# Minibinder variants against a treble clef zinc finger protein

The target was the treble clef zinc finger domain-containing protein from *Coprococcus*.

Target sequence: MPINCCPTCHGNYPARIIDVINGEADCPYCSGRKALPGKISFAALHPDLMEDWDFIANYCLVNPDEILDTYSQKVWWNCKRSSEHKYPLSPADKVFYQKRHRESCPYCKGRRRKKKFF

Starting binder sequence: MSNREIARSLVLSVARGVSPREFVRAVRRGRLPYPGSSEDAVAALRRGRDVRRRKRLVAEAFMMLAREGMSSRERREIVRLIRQIEARAAQ

Predicted starting complex, target first:
């Protein structure tokens, strides 16, 4: 099966040329079906969230450059506030919490207290 | 020793049957059990048959080594280098 180069993302994918011409096959990366390492992947799209990624704990679970930001299985994160806080959360949920400016560390979520007045 | 040297040696040493404990003990003494090039590490992975076992042993050794004070930046870089070797071996 010939290798096609997507004109948009420049990713290579196998498809029959006739299927590409007829619109029966398209770029799997731009369509959101497959990660393109270095370009269209969780790690490539969210370098800021990779600061929290637990690289050791996740090494045997998943490569963040081979998944999309819709990946729904839990992975491990390090809390920015405490090196003792490690927590499981899917990349999809991590993005969701980030977009809403919500704390994602479960050990930090319950620490807000109401002020007391005299 | 550099993060590249550690990544290459970790892959090579596990492929050669060095246990996680042996690898970490050697690194604590400033030595690499099997130093080598990226090409050596790629060749070792291509010859290997039990990928799950290898990755588990690499992770165990790495976790033990990281407990000795490895920074988040070092952890990220070493994993990235190991994955580059793995990607080359899969070509």
């Amino acid at each position: 099966m010939p290798i096609n180069c997507c004109p948009t993302c420049h990713g290579n994918y196998p498809a029959r040329i006739i299927d590409v011409i007829n619109g029966e096959a398209d770029c799997p990366y731009c369509s959101g079906r497959k990660a393109l390492p270095g370009k269209i992947s969780f790690a490539a799209l969210h370098p800021d969230l990779m600061e929290d990624w637990d690289f050791i704990a996740n090494y045997c679970l998943v490569n963040p450059d081979e998944i999309l930001d819709t990946y729904s299985q839990k992975v491990w994160w390090n809390c920015k506030r405490s090196s003792e806080h490690k927590y499981p959360l899917s990349p999809a949920d991590k993005v969701f919490y980030q977009k809403r400016h919500r704390e994602s560390c479960p050990y930090c979520k319950g620490r807000r207290r109401k002020k007391k007045f005299f | 020793m550099s993060n590249r040297e550690i990544a290459r040696s970790l892959v090579l040493s596990v492929a050669r049957g060095v246990s996680p404990r042996e690898f970490v003990r050697a690194v604590r003494r400033g030595r690499l059990p099997y130093p080598g090039s990226s090409e050596d590490a790629v060749a070792a992975l291509r010859r290997g048959r039990d990928v799950r076992r290898r990755k588990r042993l690499v992770a165990e050794a790495f976790m033990m080594l990281a407990r000795e004070g490895m920074s988040s930046r070092e952890r990220r870089e070493i994993v990235r280098l190991i994955r580059q070797i793995e990607a080359r071996a899969a070509q």

All structures and binding outcomes described here were predicted computationally, and none was measured.

## 1. Position 82

Carrying I to G at position 82, the binder was predicted to bind far more weakly than its parent, the starting design. I82, on binder helix 5, had packed against target Y59, and the variant could not be placed reliably. Glycine removed that side chain and may also have destabilized the helix. The change was dropped.

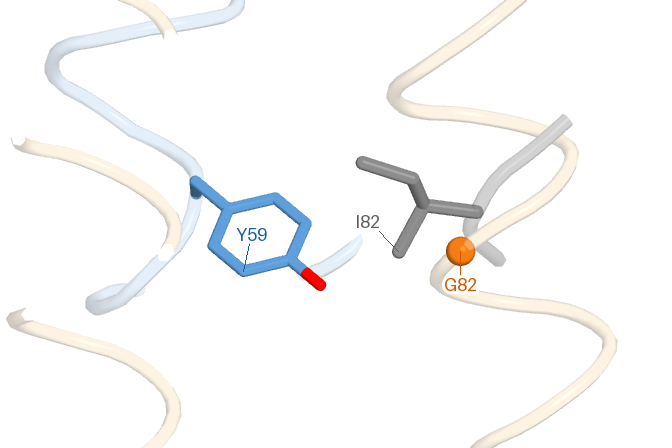
I to G at position 82 beside target Y59, with the old side chain gray, the new residue orange and the target blue. The close-ups each come from a single predicted structure, whose polar contacts are dashed; the discussion ignores those that don't recur across predictions.

## 2. Position 75

Introducing R to A at position 75 increased predicted affinity, and this variant became the parent. On helix 5, R75 had touched target I56 while lying near the positively charged target K86. Alanine kept the I56 contact and presumably relieved the repulsion, although binder E86 stopped packing against target Y59.

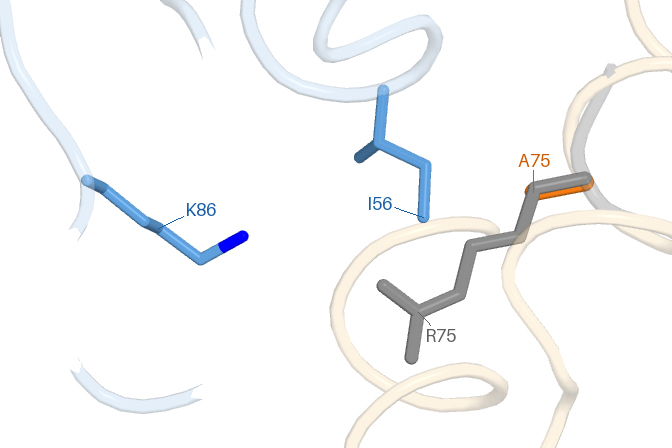
R to A at position 75, with target I56 and K86.

## 3. Positions 79 and 83

With V to W at position 79 and R to D at position 83, computed binding came out far weaker, and the parent was kept. On helix 5, V79 had contacted target F55 and Y59, while R83 lay against target Y59 and N63 and hydrogen-bonded to the Y59 backbone. No dependable complex emerged. Either tryptophan's bulk or aspartate's short, charged side chain could have been responsible.

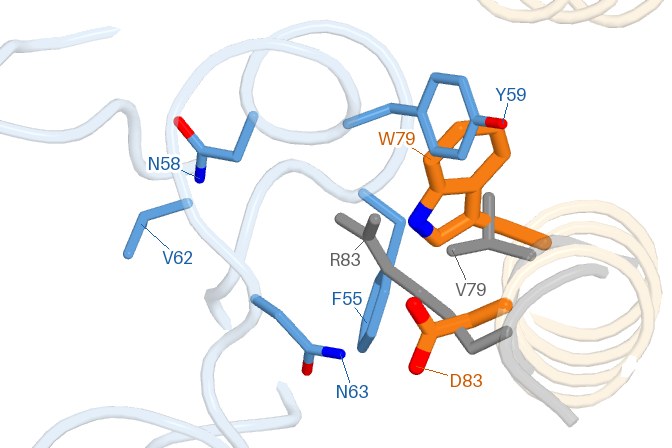
V to W at position 79 and R to D at position 83, overlaid on the parent's pose, with target F55, Y59 and N63.

## 4. Positions 58 and 83

For V to Y at position 58 with R to S at position 83, the predicted binding outlook was strongly negative, and neither change was retained. Binder V58, on helix 4, and R83 had both contacted target Y59, and the variant's placement was uncertain. Crowding by tyrosine, lost packing with serine, or both may have contributed.

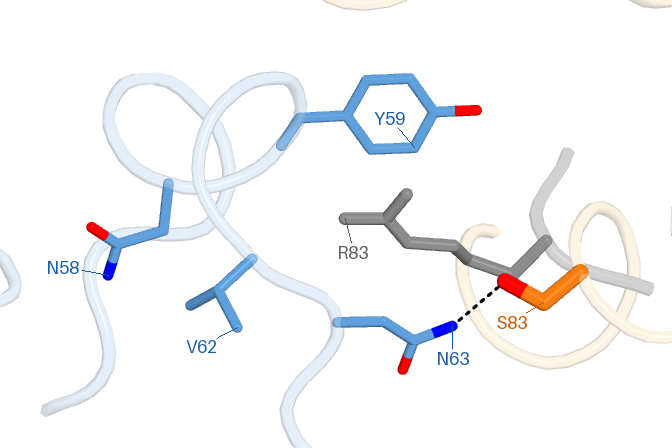
R to S at position 83, with target N58, Y59, V62 and N63.

## 5. Position 76

Against the target, the variant with R to E at position 76 was predicted to perform worse than the parent and was discarded. From helix 5, R76 had reached target M50 and F55. Glutamate touched only F55, plausibly because it is shorter, and its charge may have been unwelcome near target E51.

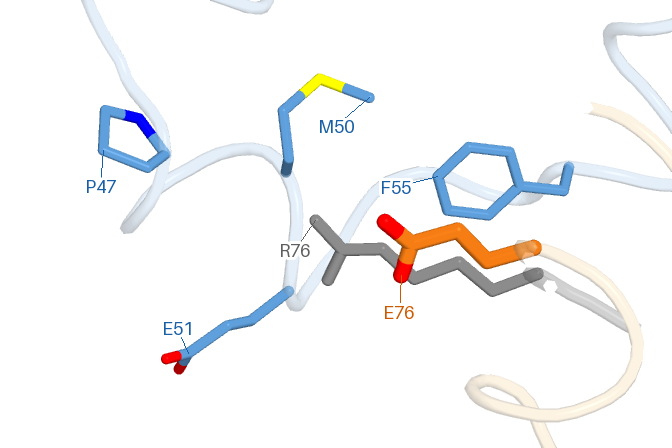
R to E at position 76, with target M50, E51 and F55.

## 6. Position 76

Carrying R to Y at position 76, the binder was expected to be far weaker than the parent, so arginine stayed. Its contacts with target M50 and F55 gave way to a complex with no well-defined arrangement. A rigid, neutral ring was apparently a poor substitute for the flexible, charged side chain.

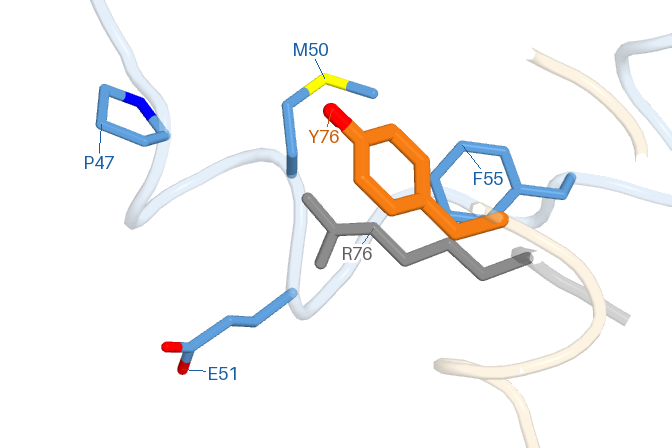
R to Y at position 76, with target P47, M50, E51 and F55.

## 7. Position 58

Introducing V to I at position 58 left predicted affinity essentially unchanged, and valine was kept. Both branched hydrophobic residues rested against target Y59, suggesting that the extra carbon fitted but added little.

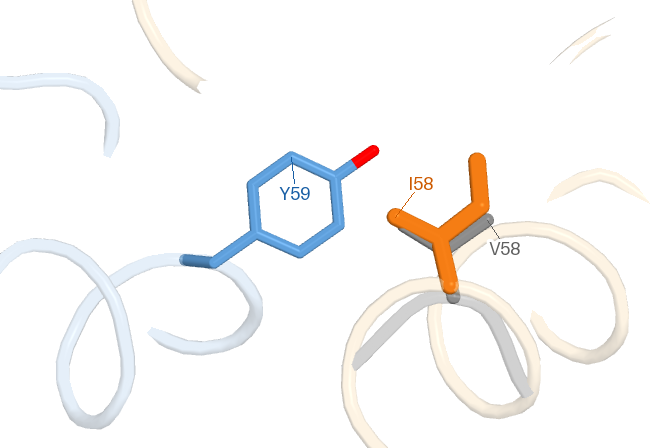
V to I at position 58, with target Y59.

## 8. Positions 62 and 83

With F to V at position 62 and R to Q at position 83, modelled binding came out weaker, and the parent stood. On helix 4, valine lost phenylalanine's contact with target I56, as did binder A75 its own. Q83 still touched target Y59 and N63, with a backbone hydrogen bond to N63 replacing the bond to Y59. Binder A59 and E86 gained contact with target Y59, and binder R80 with target F55. The losses around I56 may have outweighed these gains, but neither change was isolated.

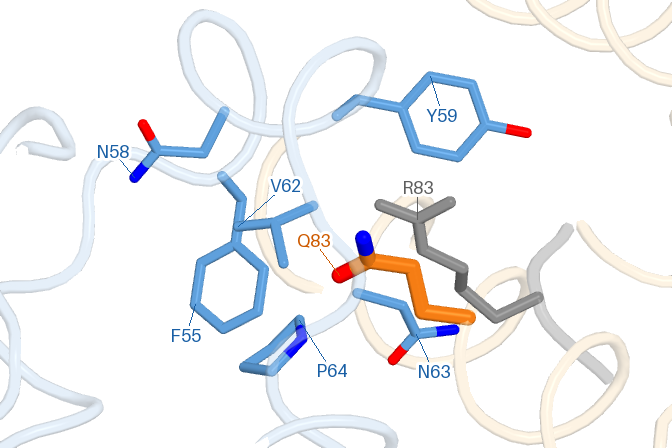
R to Q at position 83, with target F55, Y59 and N63.

## 9. Position 76

For R to K at position 76, the computed binding outlook was negative, and the change was dropped. Lysine preserved the positive charge and the contact with target F55 but missed target M50. Charge alone therefore seemed insufficient without arginine's reach or its broad guanidinium group.

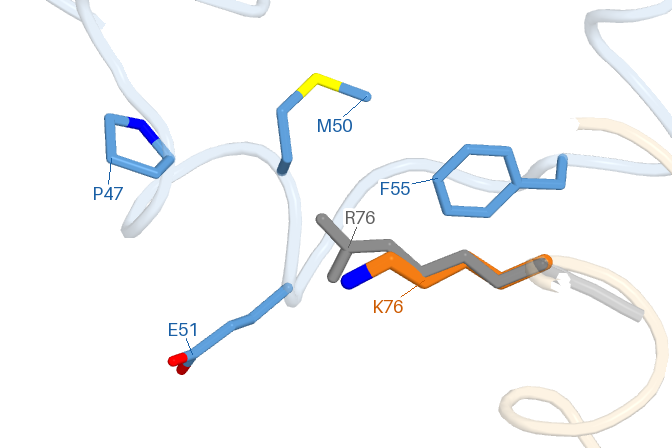
R to K at position 76, with target M50, E51 and F55.

## 10. Positions 66 and 72

The variant with A to I at position 66 and S to E at position 72 performed worse than the parent in the predictions and was set aside. Position 66, on helix 4, still only grazed target I56. Position 72, on helix 5, kept a marginal contact with target N78 and added one with target K86. Binder A75 lost its packing against target I56, which may explain the decline.

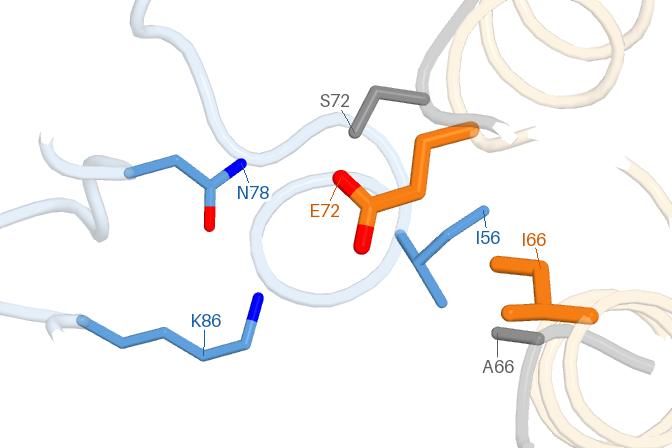
A to I at position 66 and S to E at position 72, with target I56, N78 and K86.

## 11. Positions 59 and 66

Carrying A to W at position 59 and A to F at position 66, the binder was predicted to be far weaker, and both alanines were retained. On helix 4, A59 had lightly brushed target Y59 and C60, and A66 had brushed target I56. The variant found no reliable docking position, perhaps because at least one ring obstructed the helix's approach.

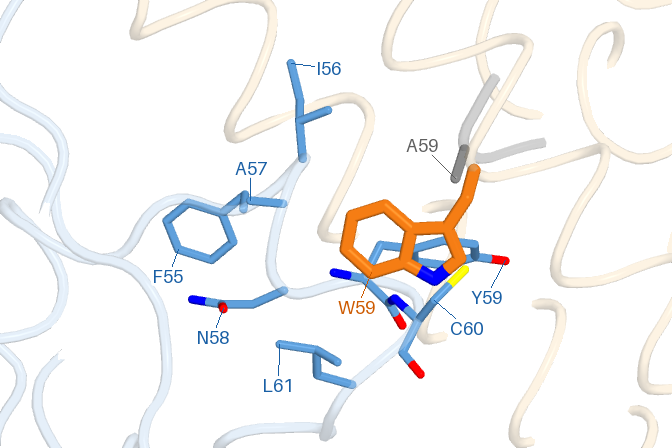
A to W at position 59, overlaid on the parent's pose, with target I56, Y59 and C60.

## 12. Position 55

Introducing K to Y at position 55 sharply decreased predicted affinity, so lysine remained. K55, on helix 4, had lain against target Y59. The variant's placement was too uncertain for its contacts to explain the loss.

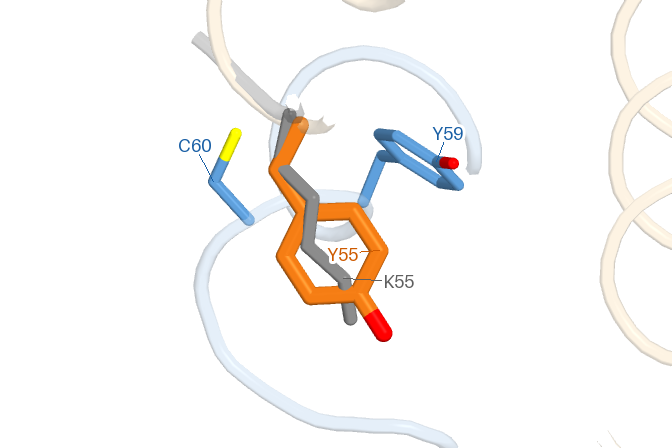
K to Y at position 55, with target Y59 and C60.

## 13. Position 59

With A to W at position 59 alone, computed binding came out far weaker, and the change was rejected. Tryptophan packed against target Y59 and C60, which alanine had only skimmed, but the binder shifted, and its K55, V58 and I82 all lost contact with Y59. The large ring appeared to act as a wedge.

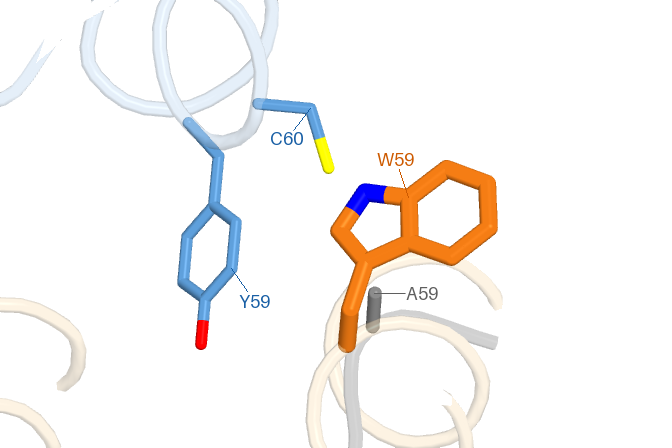
A to W at position 59, with the parent overlaid on the variant's pose, beside target Y59 and C60.

## 14. Positions 80 and 83

For R to N at position 80 with R to F at position 83, the predicted binding outlook was positive, and this variant became the parent. On helix 5, R80 had made no consistent contact, whereas N80 grazed target F55. F83 gave up the hydrogen bond but still packed against target Y59 and N63, and binder A59 now settled against Y59 too. Aromatic packing may have suited this patch, although the two changes were not separated.

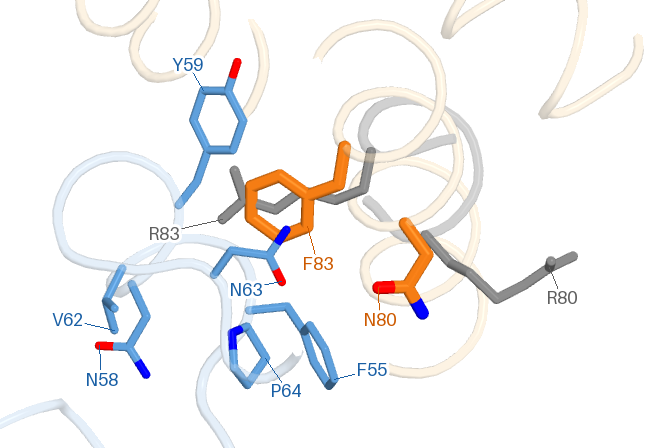
R to N at position 80 and R to F at position 83, with target F55, Y59, N63 and P64.

## 15. Position 59

The variant with A to I at position 59 was predicted to perform worse than the parent and was not kept. Isoleucine retained the contact with target Y59 and added target C60. As with tryptophan, added contact brought no benefit, suggesting that this position had room only for a small residue.

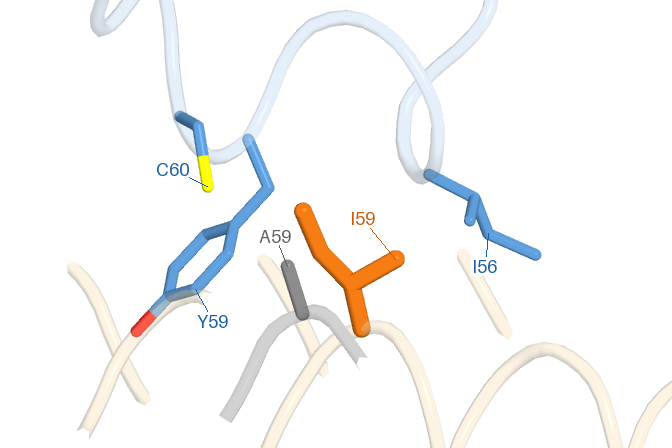
A to I at position 59, with target I56, Y59 and C60.

## 16. Position 62

Carrying F to L at position 62, the binder was expected to be stronger, and it became the parent. Leucine maintained the contact with target I56, while binder E86 regained packing against target Y59 and binder A59 lost it. Leucine may have fitted more comfortably than phenylalanine while offering the reach that valine lacked.

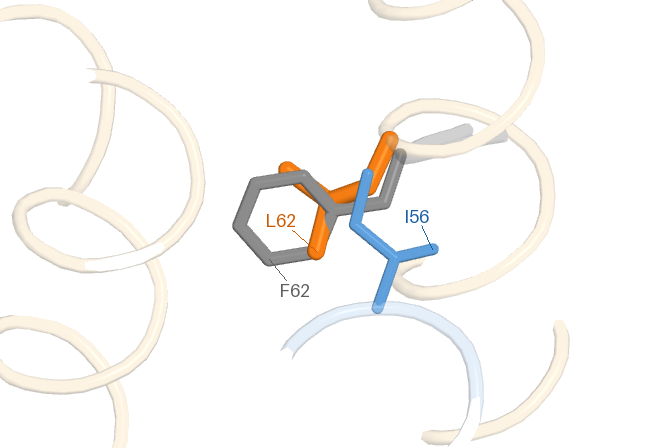
F to L at position 62, with target I56.

## 17. Positions 55 and 83

Introducing K to M at position 55 and F to S at position 83 greatly decreased predicted affinity, and both were dropped. Methionine reproduced lysine's contacts with target Y59 and C60, whereas serine lost phenylalanine's with target Y59, N63 and P64. This pointed toward position 83, without excluding a cost from removing lysine's charge.

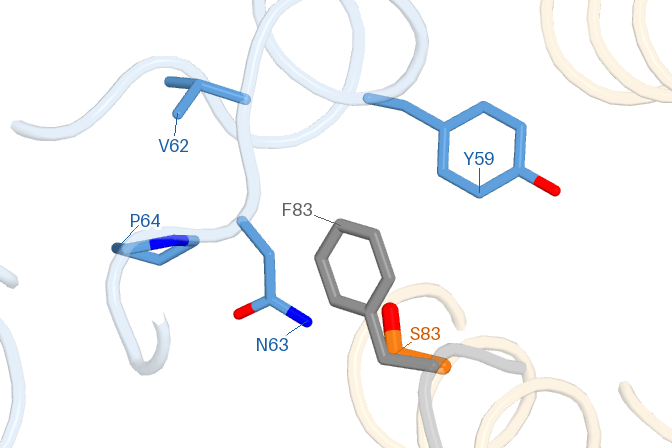
F to S at position 83, with target Y59, N63 and P64.

## 18. Position 76

With R to Y at position 76, now in the updated parent, modelled binding again came out far weaker, and arginine was retained. Here R76 had contacted target F55 and formed a salt bridge with target E51. Tyrosine kept only the F55 contact, so the missing ion pair probably contributed.

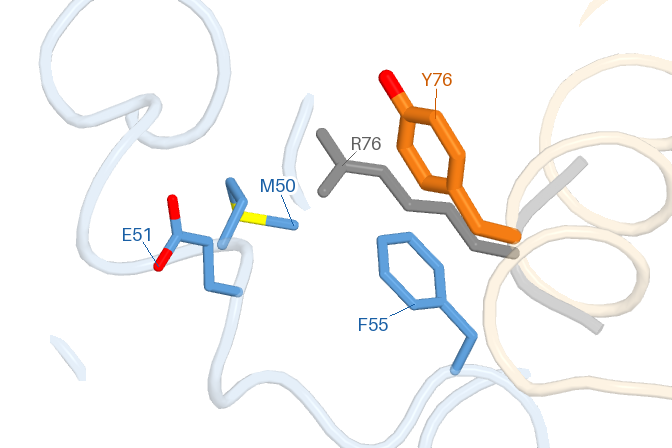
R to Y at position 76, with target M50, E51 and F55.

## 19. Position 66

For A to Y at position 66, the predicted binding outlook was neutral, and alanine stayed. Tyrosine turned a glancing contact with target I56 into fuller packing. The contacts did not explain why this brought no gain.

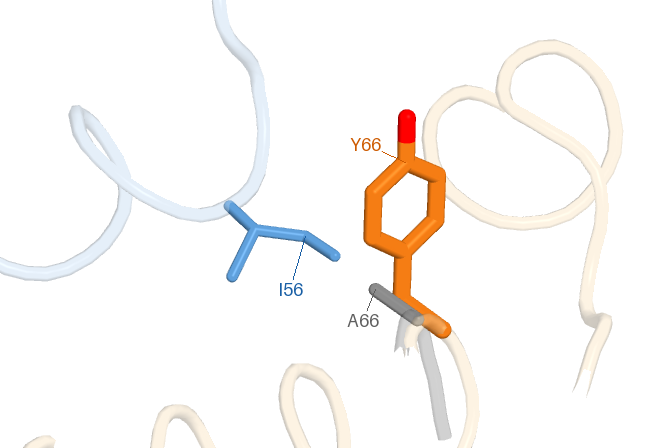
A to Y at position 66, with target I56.

## Final design and interface preferences

The best design was variant 16, predicted to bind far more strongly than the start. It carried R to A at position 75, R to N at position 80, R to F at position 83 and F to L at position 62.

Final binder sequence: MSNREIARSLVLSVARGVSPREFVRAVRRGRLPYPGSSEDAVAALRRGRDVRRRKRLVAEALMMLAREGMSSREAREIVNLIFQIEARAAQ

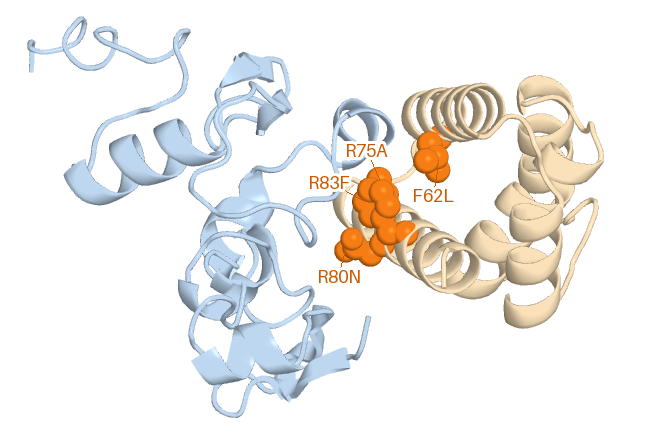
The final complex, with the target pale blue, the binder pale orange and side chains that differ from the start as orange spheres.

The confidently modelled interface set binder helices 4 and 5 against target F55, I56 and Y59. Binder K55, V58, I82, F83 and E86 surrounded Y59, with E86 also hydrogen-bonding to it. Binder L62, M63 and A75 covered I56, while R76 and V79 covered F55.

In the binder, the predictions favored arginine at 76 for its reach and its pairing with target E51, leucine at 62, isoleucine at 82, valine or isoleucine at 58, and alanine at 59 and 75. They also favored aromatic phenylalanine at 83, tested together with asparagine at 80. They disfavored bulk at 59, tyrosine at 55 or 76, glycine at 82 and a positive charge at 75 near target K86, as well as every paired change that put a shorter polar residue at 83.